Interviewer: The target is the toxin MazF from Actinomycetota: MNYRQGDIVFDRYPDPIGHDPAGSRPALVVSDDFFNMSTSMTLLCPITSSAHVFPLHIDLPSGLGVSGKVATEQLRAFDLNHRSPKVIDHLDPASETMRAVLECVKSFF

The starting antibody Fv, numbered sequentially along its heavy (HC) and light (LC) chains, is: VH: QVQLVQSGGEVKKPGASVKVSCKASGYKYGILFVSWVRQAPGQGLEWMGWIVSPLDKSKYAQKVQGRVSMTIDTHTSTANMELRSLRSDDTAVYYCAKPSLAIFEGGSGDAMPVWGQGTTVTVSS VL: DVVMTQSPLSLPVTLGQPASISCRSSQSLLDSDGNTYLSWFQQRPGQSPRRLIYKVSNRASGVPDRFSGSGSGTDFTLKISRVEAEDVGVYYCMQDFLGVHTFGGGTKVEIK

A model of the two together, with the target as the first chain:
Amino acid sequence: MNYRQGDIVFDRYPDPIGHDPAGSRPALVVSDDFFNMSTSMTLLCPITSSAHVFPLHIDLPSGLGVSGKVATEQLRAFDLNHRSPKVIDHLDPASETMRAVLECVKSFF
Amino acid sequence: QVQLVQSGGEVKKPGASVKVSCKASGYKYGILFVSWVRQAPGQGLEWMGWIVSPLDKSKYAQKVQGRVSMTIDTHTSTANMELRSLRSDDTAVYYCAKPSLAIFEGGSGDAMPVWGQGTTVTVSS
Amino acid sequence: DVVMTQSPLSLPVTLGQPASISCRSSQSLLDSDGNTYLSWFQQRPGQSPRRLIYKVSNRASGVPDRFSGSGSGTDFTLKISRVEAEDVGVYYCMQDFLGVHTFGGGTKVEIK
């Protein structure tokens, strides 16, 4: 049940009260493995297909099963055990892309 | 409140380079996003490019591509724009402007809410 | 690149009367996120530009409510409901949708 840094997750279940499309997007797990294991919480950045060029969006590399940009400005904490999203891909935590995402998130502080 | 303070005006000869600096006074965050805009005498505004640091991202206007370099020193919160191989039609007032990053500035994503005072660059033989 | 076309180029206005400035983009500025990436700027004589309107119709902080923006897709309008003396200057529309930013040619507002 523990998610790893770099996991790309997708919640296929809609918000039970709201409209379907507003709550479903792929997201990148950015919190490290120790945090994810110790807290049952996970920090996520959604992946967007928006055409708007925004400096806090980090392009995903080619070769993944999902395409788009990591929206670092939408960093959120979730109890993923409550939602149980499916892991649909994995971005290597040592990759240049993950490094860029983490540098962006760190610069918020 | 953030203020953008630019370096002083310069007179240059054709073929030289100029470096205009822009300090983001009162800015405390590790990300700095700066856009550069110039205005030739009696003319409208012309976008030159933007840079964001430390994300190592930039985009330059096609007209100045190959002649311009933009950098940000996040330690000093200072953006620099260097324009090389100057021509007489590069004579302009050069502005830095700071676009909104929604997280840090009220969540609006505003285009260029803060502008520097301008730096006059005159290119003449 | 997206071309931004403003009209008129010059707009003489009597104090207290309305003014209207048009801006047209060569392609839609509407994104799938529901936002439209069009802004308006004012440049008073001898001064730096300042932001008036962002995302079509949102007034920037400190901008008087006599300024309003409207439009959609490719056609946009800036209105001043009652022109005051301090409104003299050049007004620019700008798009920042696809990474390249483009200004309109400007509209010079003058008091008759």

Designer: All structures and binding effects here are computed, not measured.

Interviewer: What is the verdict on LC D31M+Y37S: tighter, looser or the same?

Designer: Far looser, by prediction. In the starting template, LC D31 hydrogen-bonds to target S50 and the A51 backbone, while LC Y37 lies against target H52 and bonds to it. Methionine lacks aspartate's polar group, and serine lacks tyrosine's reach. The mutant has no reliable placement, so these explanations are inferences.

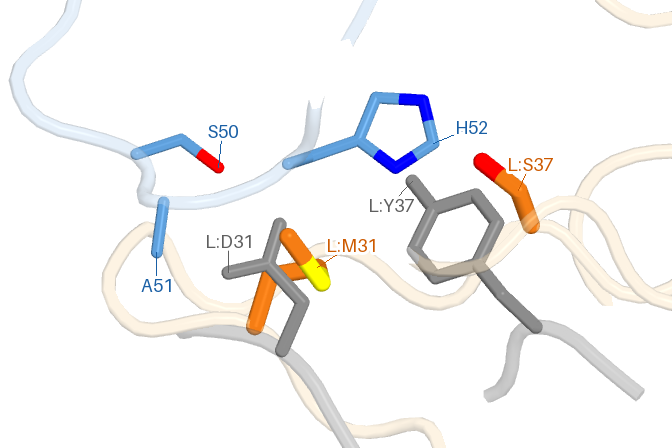
LC D31M+Y37S near target S50, A51 and H52, with old side chains gray, new ones orange and target residues blue. Throughout, dashed lines are the polar contacts of just the one model drawn; some don't hold up in repeat predictions, and the text doesn't count them.

Interviewer: Is HC L55V + LC D96G likely to gain or lose affinity?

Designer: Likely to lose it. HC L55 meets target L56, I58 and C104, and the LC D96 backbone bonds to target H52. Valine may fall short, or glycine may loosen the loop, but the mutant's position is too uncertain to tell.

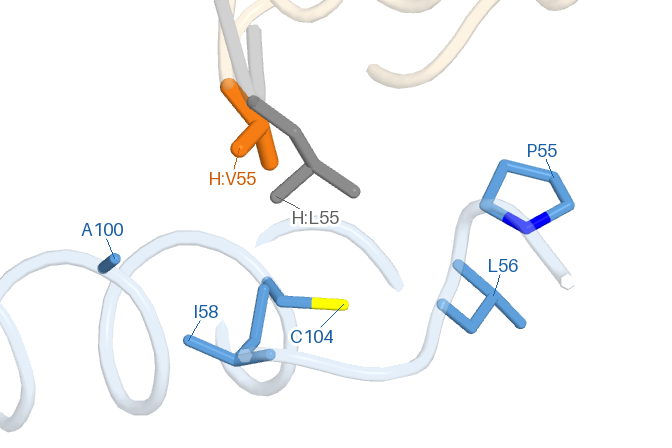
HC L55V laid onto the template's pose, near target L56, I58 and C104.

Interviewer: Will the target be bound less tightly after HC Y29L+V52A?

Designer: No, more tightly, the prediction says. HC Y29 only grazes target S107 and F108, and leucine makes no lasting contact. HC A52 still touches target P55, as valine does. Elsewhere, HC L55 gains target A100 and LC D31 settles against target S50, so the smaller side chains may allow better seating. This becomes the template.

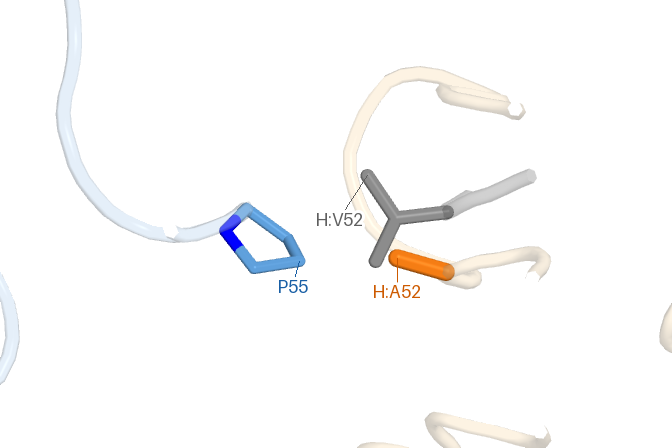
HC V52A beside target P55.

Interviewer: How do you call HC L55I + LC F97L?

Designer: Looser, as modelled. HC L55 rests on the target helix at A100, E103 and C104, whereas isoleucine meets I58 instead. LC L97 keeps the phenylalanine's contact with target H52 and its backbone bond to V53, but loses A51. Both replacements are hydrophobic, which suggests shape matters, though either could be responsible.

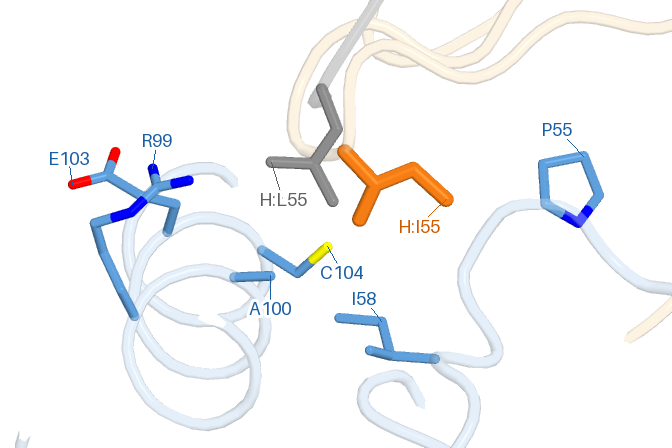
HC L55I among target I58, A100, E103 and C104.

Interviewer: Should affinity rise or fall with LC F97A+L98F?

Designer: It is expected to fall. LC A97 only brushes target A51 and H52, and the backbone bond to V53 disappears. LC F98 scarcely reaches target A51, which leucine covers. HC K57 also loses its bonds to the target's P55 and H57 backbone. Moving the ring one position along apparently cannot replace it.

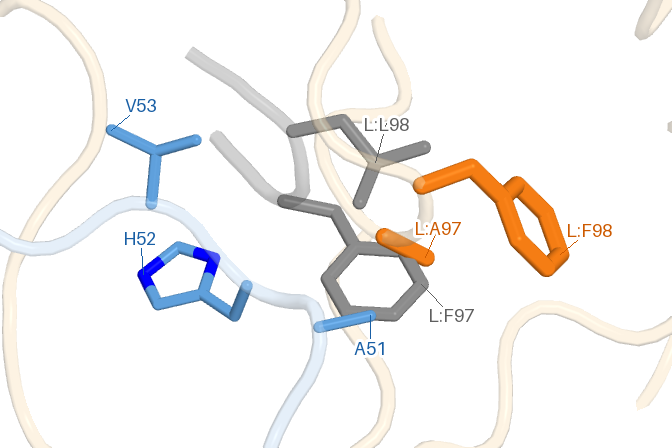
LC F97A+L98F near target A51, H52 and V53.

Interviewer: Does LC L98S weaken binding?

Designer: Yes, it is predicted to. Serine gives up leucine's contact with target A51 and only skims V53, while HC I31 loses target S107 and F108. A small polar side chain probably covers the target's methyl group poorly.

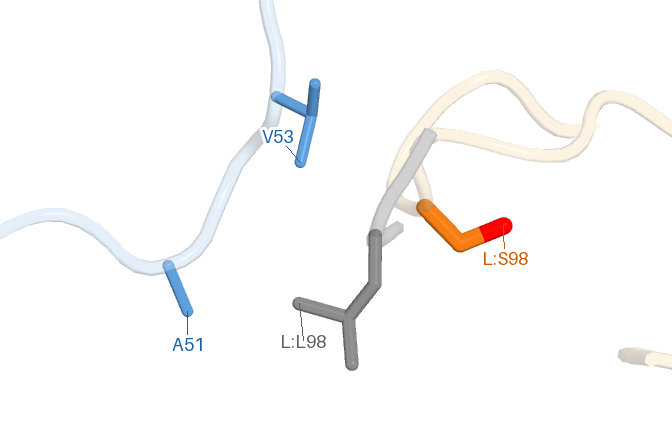
LC L98S near target A51 and V53.

Interviewer: Tighter, looser or the same for HC P54Q+L101M?

Designer: The computed verdict is looser. HC P54 touches target C104, but glutamine finds no stable partner. HC M101 reaches target F108, whereas leucine only grazes F54 and L56. The binder shifts, however, and HC I31 and L55 lose helix contacts. Proline's rigidity may help position its loop, though this pair cannot establish that.

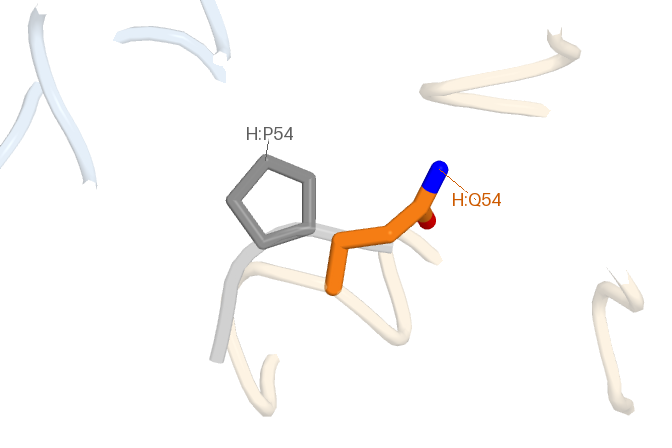
HC P54Q with the template laid onto the new pose, and no target residue close enough to draw.

Interviewer: How do you assess affinity for HC F33I+E105R?

Designer: A gain is likely. HC F33 touches target P55, and isoleucine adds F54. HC R105 lightly contacts target E73 and R76, where glutamate has no steady partner. Next door, HC F104 gains backbone bonds with target E73 and R76 and a contact with L75. Better hydrophobic fit and a reseated loop could both contribute. Both mutations enter the template.

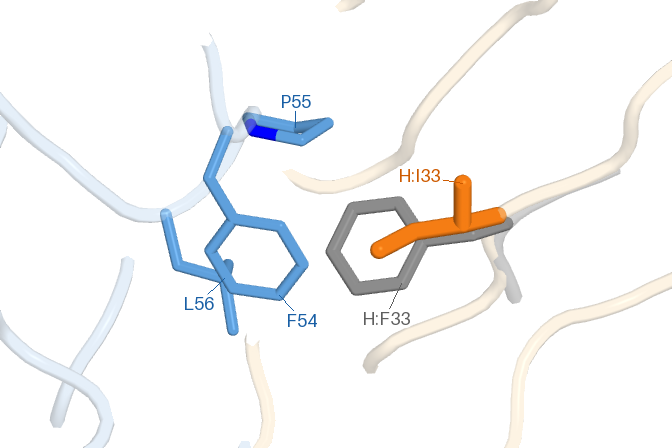
HC F33I beside target F54, P55 and L56.

Interviewer: Is the hold weaker after HC W50M+F104D?

Designer: Yes, much weaker in the model. HC M50 keeps tryptophan's contact with target P55, but HC D104 loses everything phenylalanine has: target L75, F108 and the bonds to E73 and R76. A carboxylate plausibly suits this largely hydrophobic spot badly, although the methionine may share the cost.

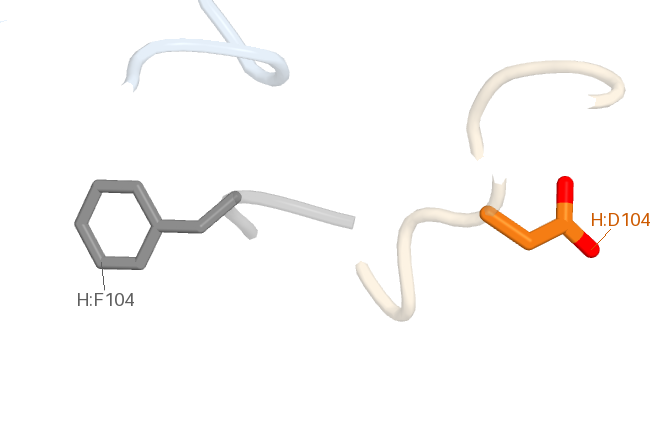
HC F104D with the template laid onto the new pose, and no target residue near enough to show.

Interviewer: And your verdict on LC D33T?

Designer: About the same predicted binding. Threonine sits against target S50 as aspartate does, so the charge seems dispensable. LC S32 gains bonds to target S49, but LC D31 loses its bond to target A51, among other losses. The template stays.

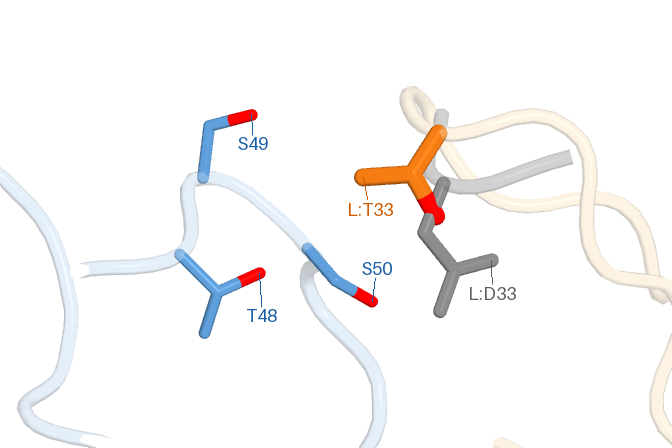
LC D33T near target T48, S49 and S50.

Interviewer: Would HC F104L+S108A gain or lose affinity?

Designer: Likely neither; affinity probably holds. HC L104 keeps the backbone bond with target E73 and the L75 contact, while losing F108 and the R76 bond. HC A108 touches target F54 just as serine does. In this pairing, a nonaromatic hydrophobe seems sufficient at HC 104. The template is unchanged.

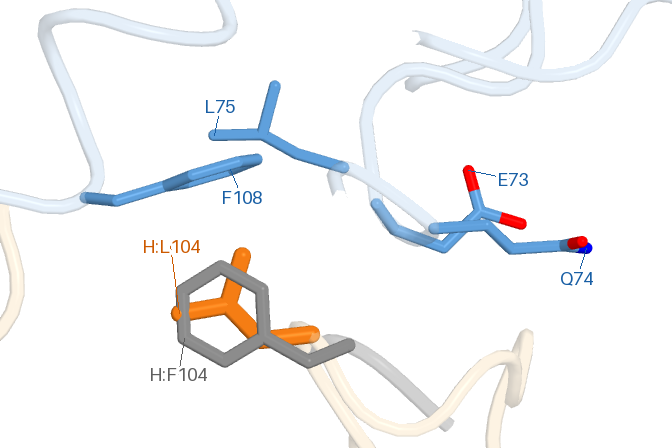
HC F104L among target E73, Q74, L75 and F108.

Interviewer: Will the reversion HC A52V loosen binding?

Designer: Yes, according to the prediction. Both residues touch target P55, but with valine, HC I33 trades target F54 for L56, HC P54 loses target C104, and HC L55 loses target A100. The extra bulk probably displaces its neighbors, which suggests alanine contributes to the earlier gain.

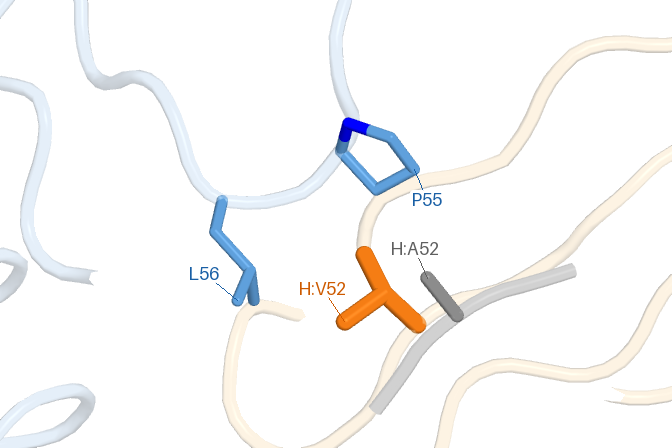
HC A52V beside target P55 and L56.

Interviewer: Which way does LC F97V go?

Designer: Far looser, as computed. Valine barely reaches target H52, losing phenylalanine's A51 contact and backbone bond to V53. LC L98 also leaves target A51, and HC I33 and S108 leave target F54. The ring appears to steady this whole target loop against the binder.

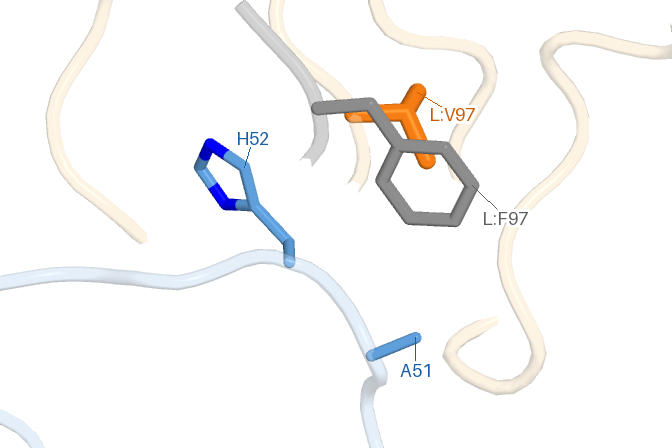
LC F97V near target A51 and H52.

Interviewer: Is a gain or a loss more likely with HC L55K?

Designer: A large loss is expected. Lysine forms a salt bridge with target E103 but abandons leucine's snug contact with A100, E103 and C104. An exposed ion pair presumably cannot repay that lost packing.

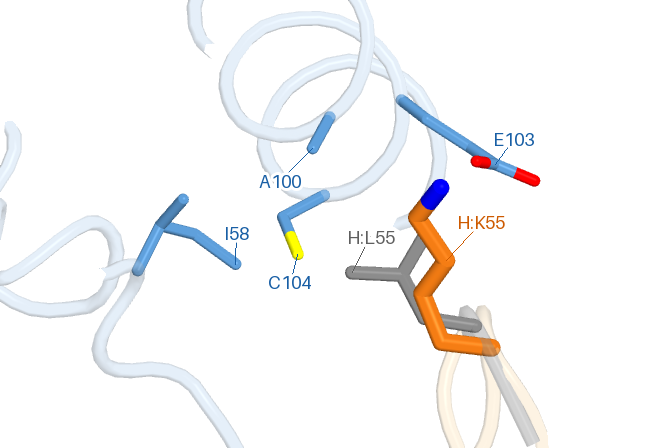
HC L55K near target I58, A100, E103 and C104.

Interviewer: Will MazF be held less tightly after HC A111L?

Designer: No, more tightly, by prediction. Alanine has no lasting contact, while leucine reaches target F54 and P55, probably filling unused space beside them. The first HC loop also rearranges: HC L29 meets target F108 and HC L32 meets target S107 and F108, while HC G30 and I31 lose contacts. This becomes the template.

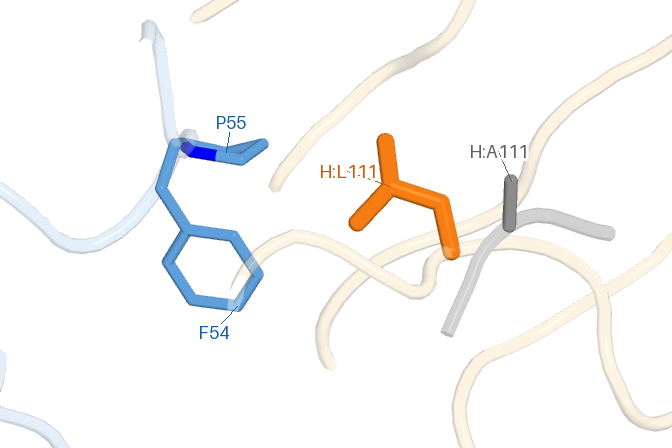
HC A111L beside target F54 and P55.

Interviewer: Which design is best overall?

Designer: That last one, carrying HC Y29L+F33I+V52A+E105R+A111L with the LC unchanged. It is predicted to bind far better than the start, with a confidently modelled interface. Its sequence is: VH: QVQLVQSGGEVKKPGASVKVSCKASGYKLGILIVSWVRQAPGQGLEWMGWIASPLDKSKYAQKVQGRVSMTIDTHTSTANMELRSLRSDDTAVYYCAKPSLAIFRGGSGDLMPVWGQGTTVTVSS VL: DVVMTQSPLSLPVTLGQPASISCRSSQSLLDSDGNTYLSWFQQRPGQSPRRLIYKVSNRASGVPDRFSGSGSGTDFTLKISRVEAEDVGVYYCMQDFLGVHTFGGGTKVEIK

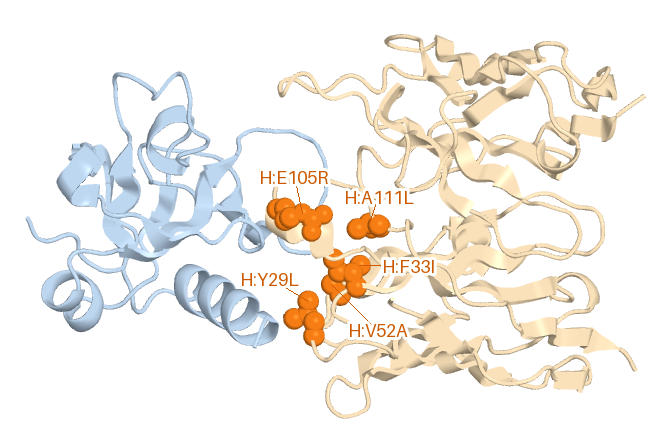
The final complex, with the target pale blue, the binder pale orange and side chains that differ from the start as orange spheres.

Interviewer: What does this target want from a binder?

Designer: The predictions favor hydrophobic cover for target F54 and P55, supplied by HC I33 and L111, with a small residue at HC 52. Against the target helix, they favor leucine at HC 55, with HC P54 alongside and HC L29 and L32 by target F108. HC 104 suits phenylalanine or apparently leucine, with its backbone bonding to the target around E73 to R76.

For the target loop from S50 to V53, they favor LC F97 and L98, along with LC D31 and Y37, whose roles are tested only together. LC 33 tolerates threonine.

They disfavor valine at HC 52, lysine at HC 55, smaller side chains at LC 97 and serine at LC 98. Less certainly, since these come from paired mutations, they argue against beta-branching at HC 55 and aspartate at HC 104.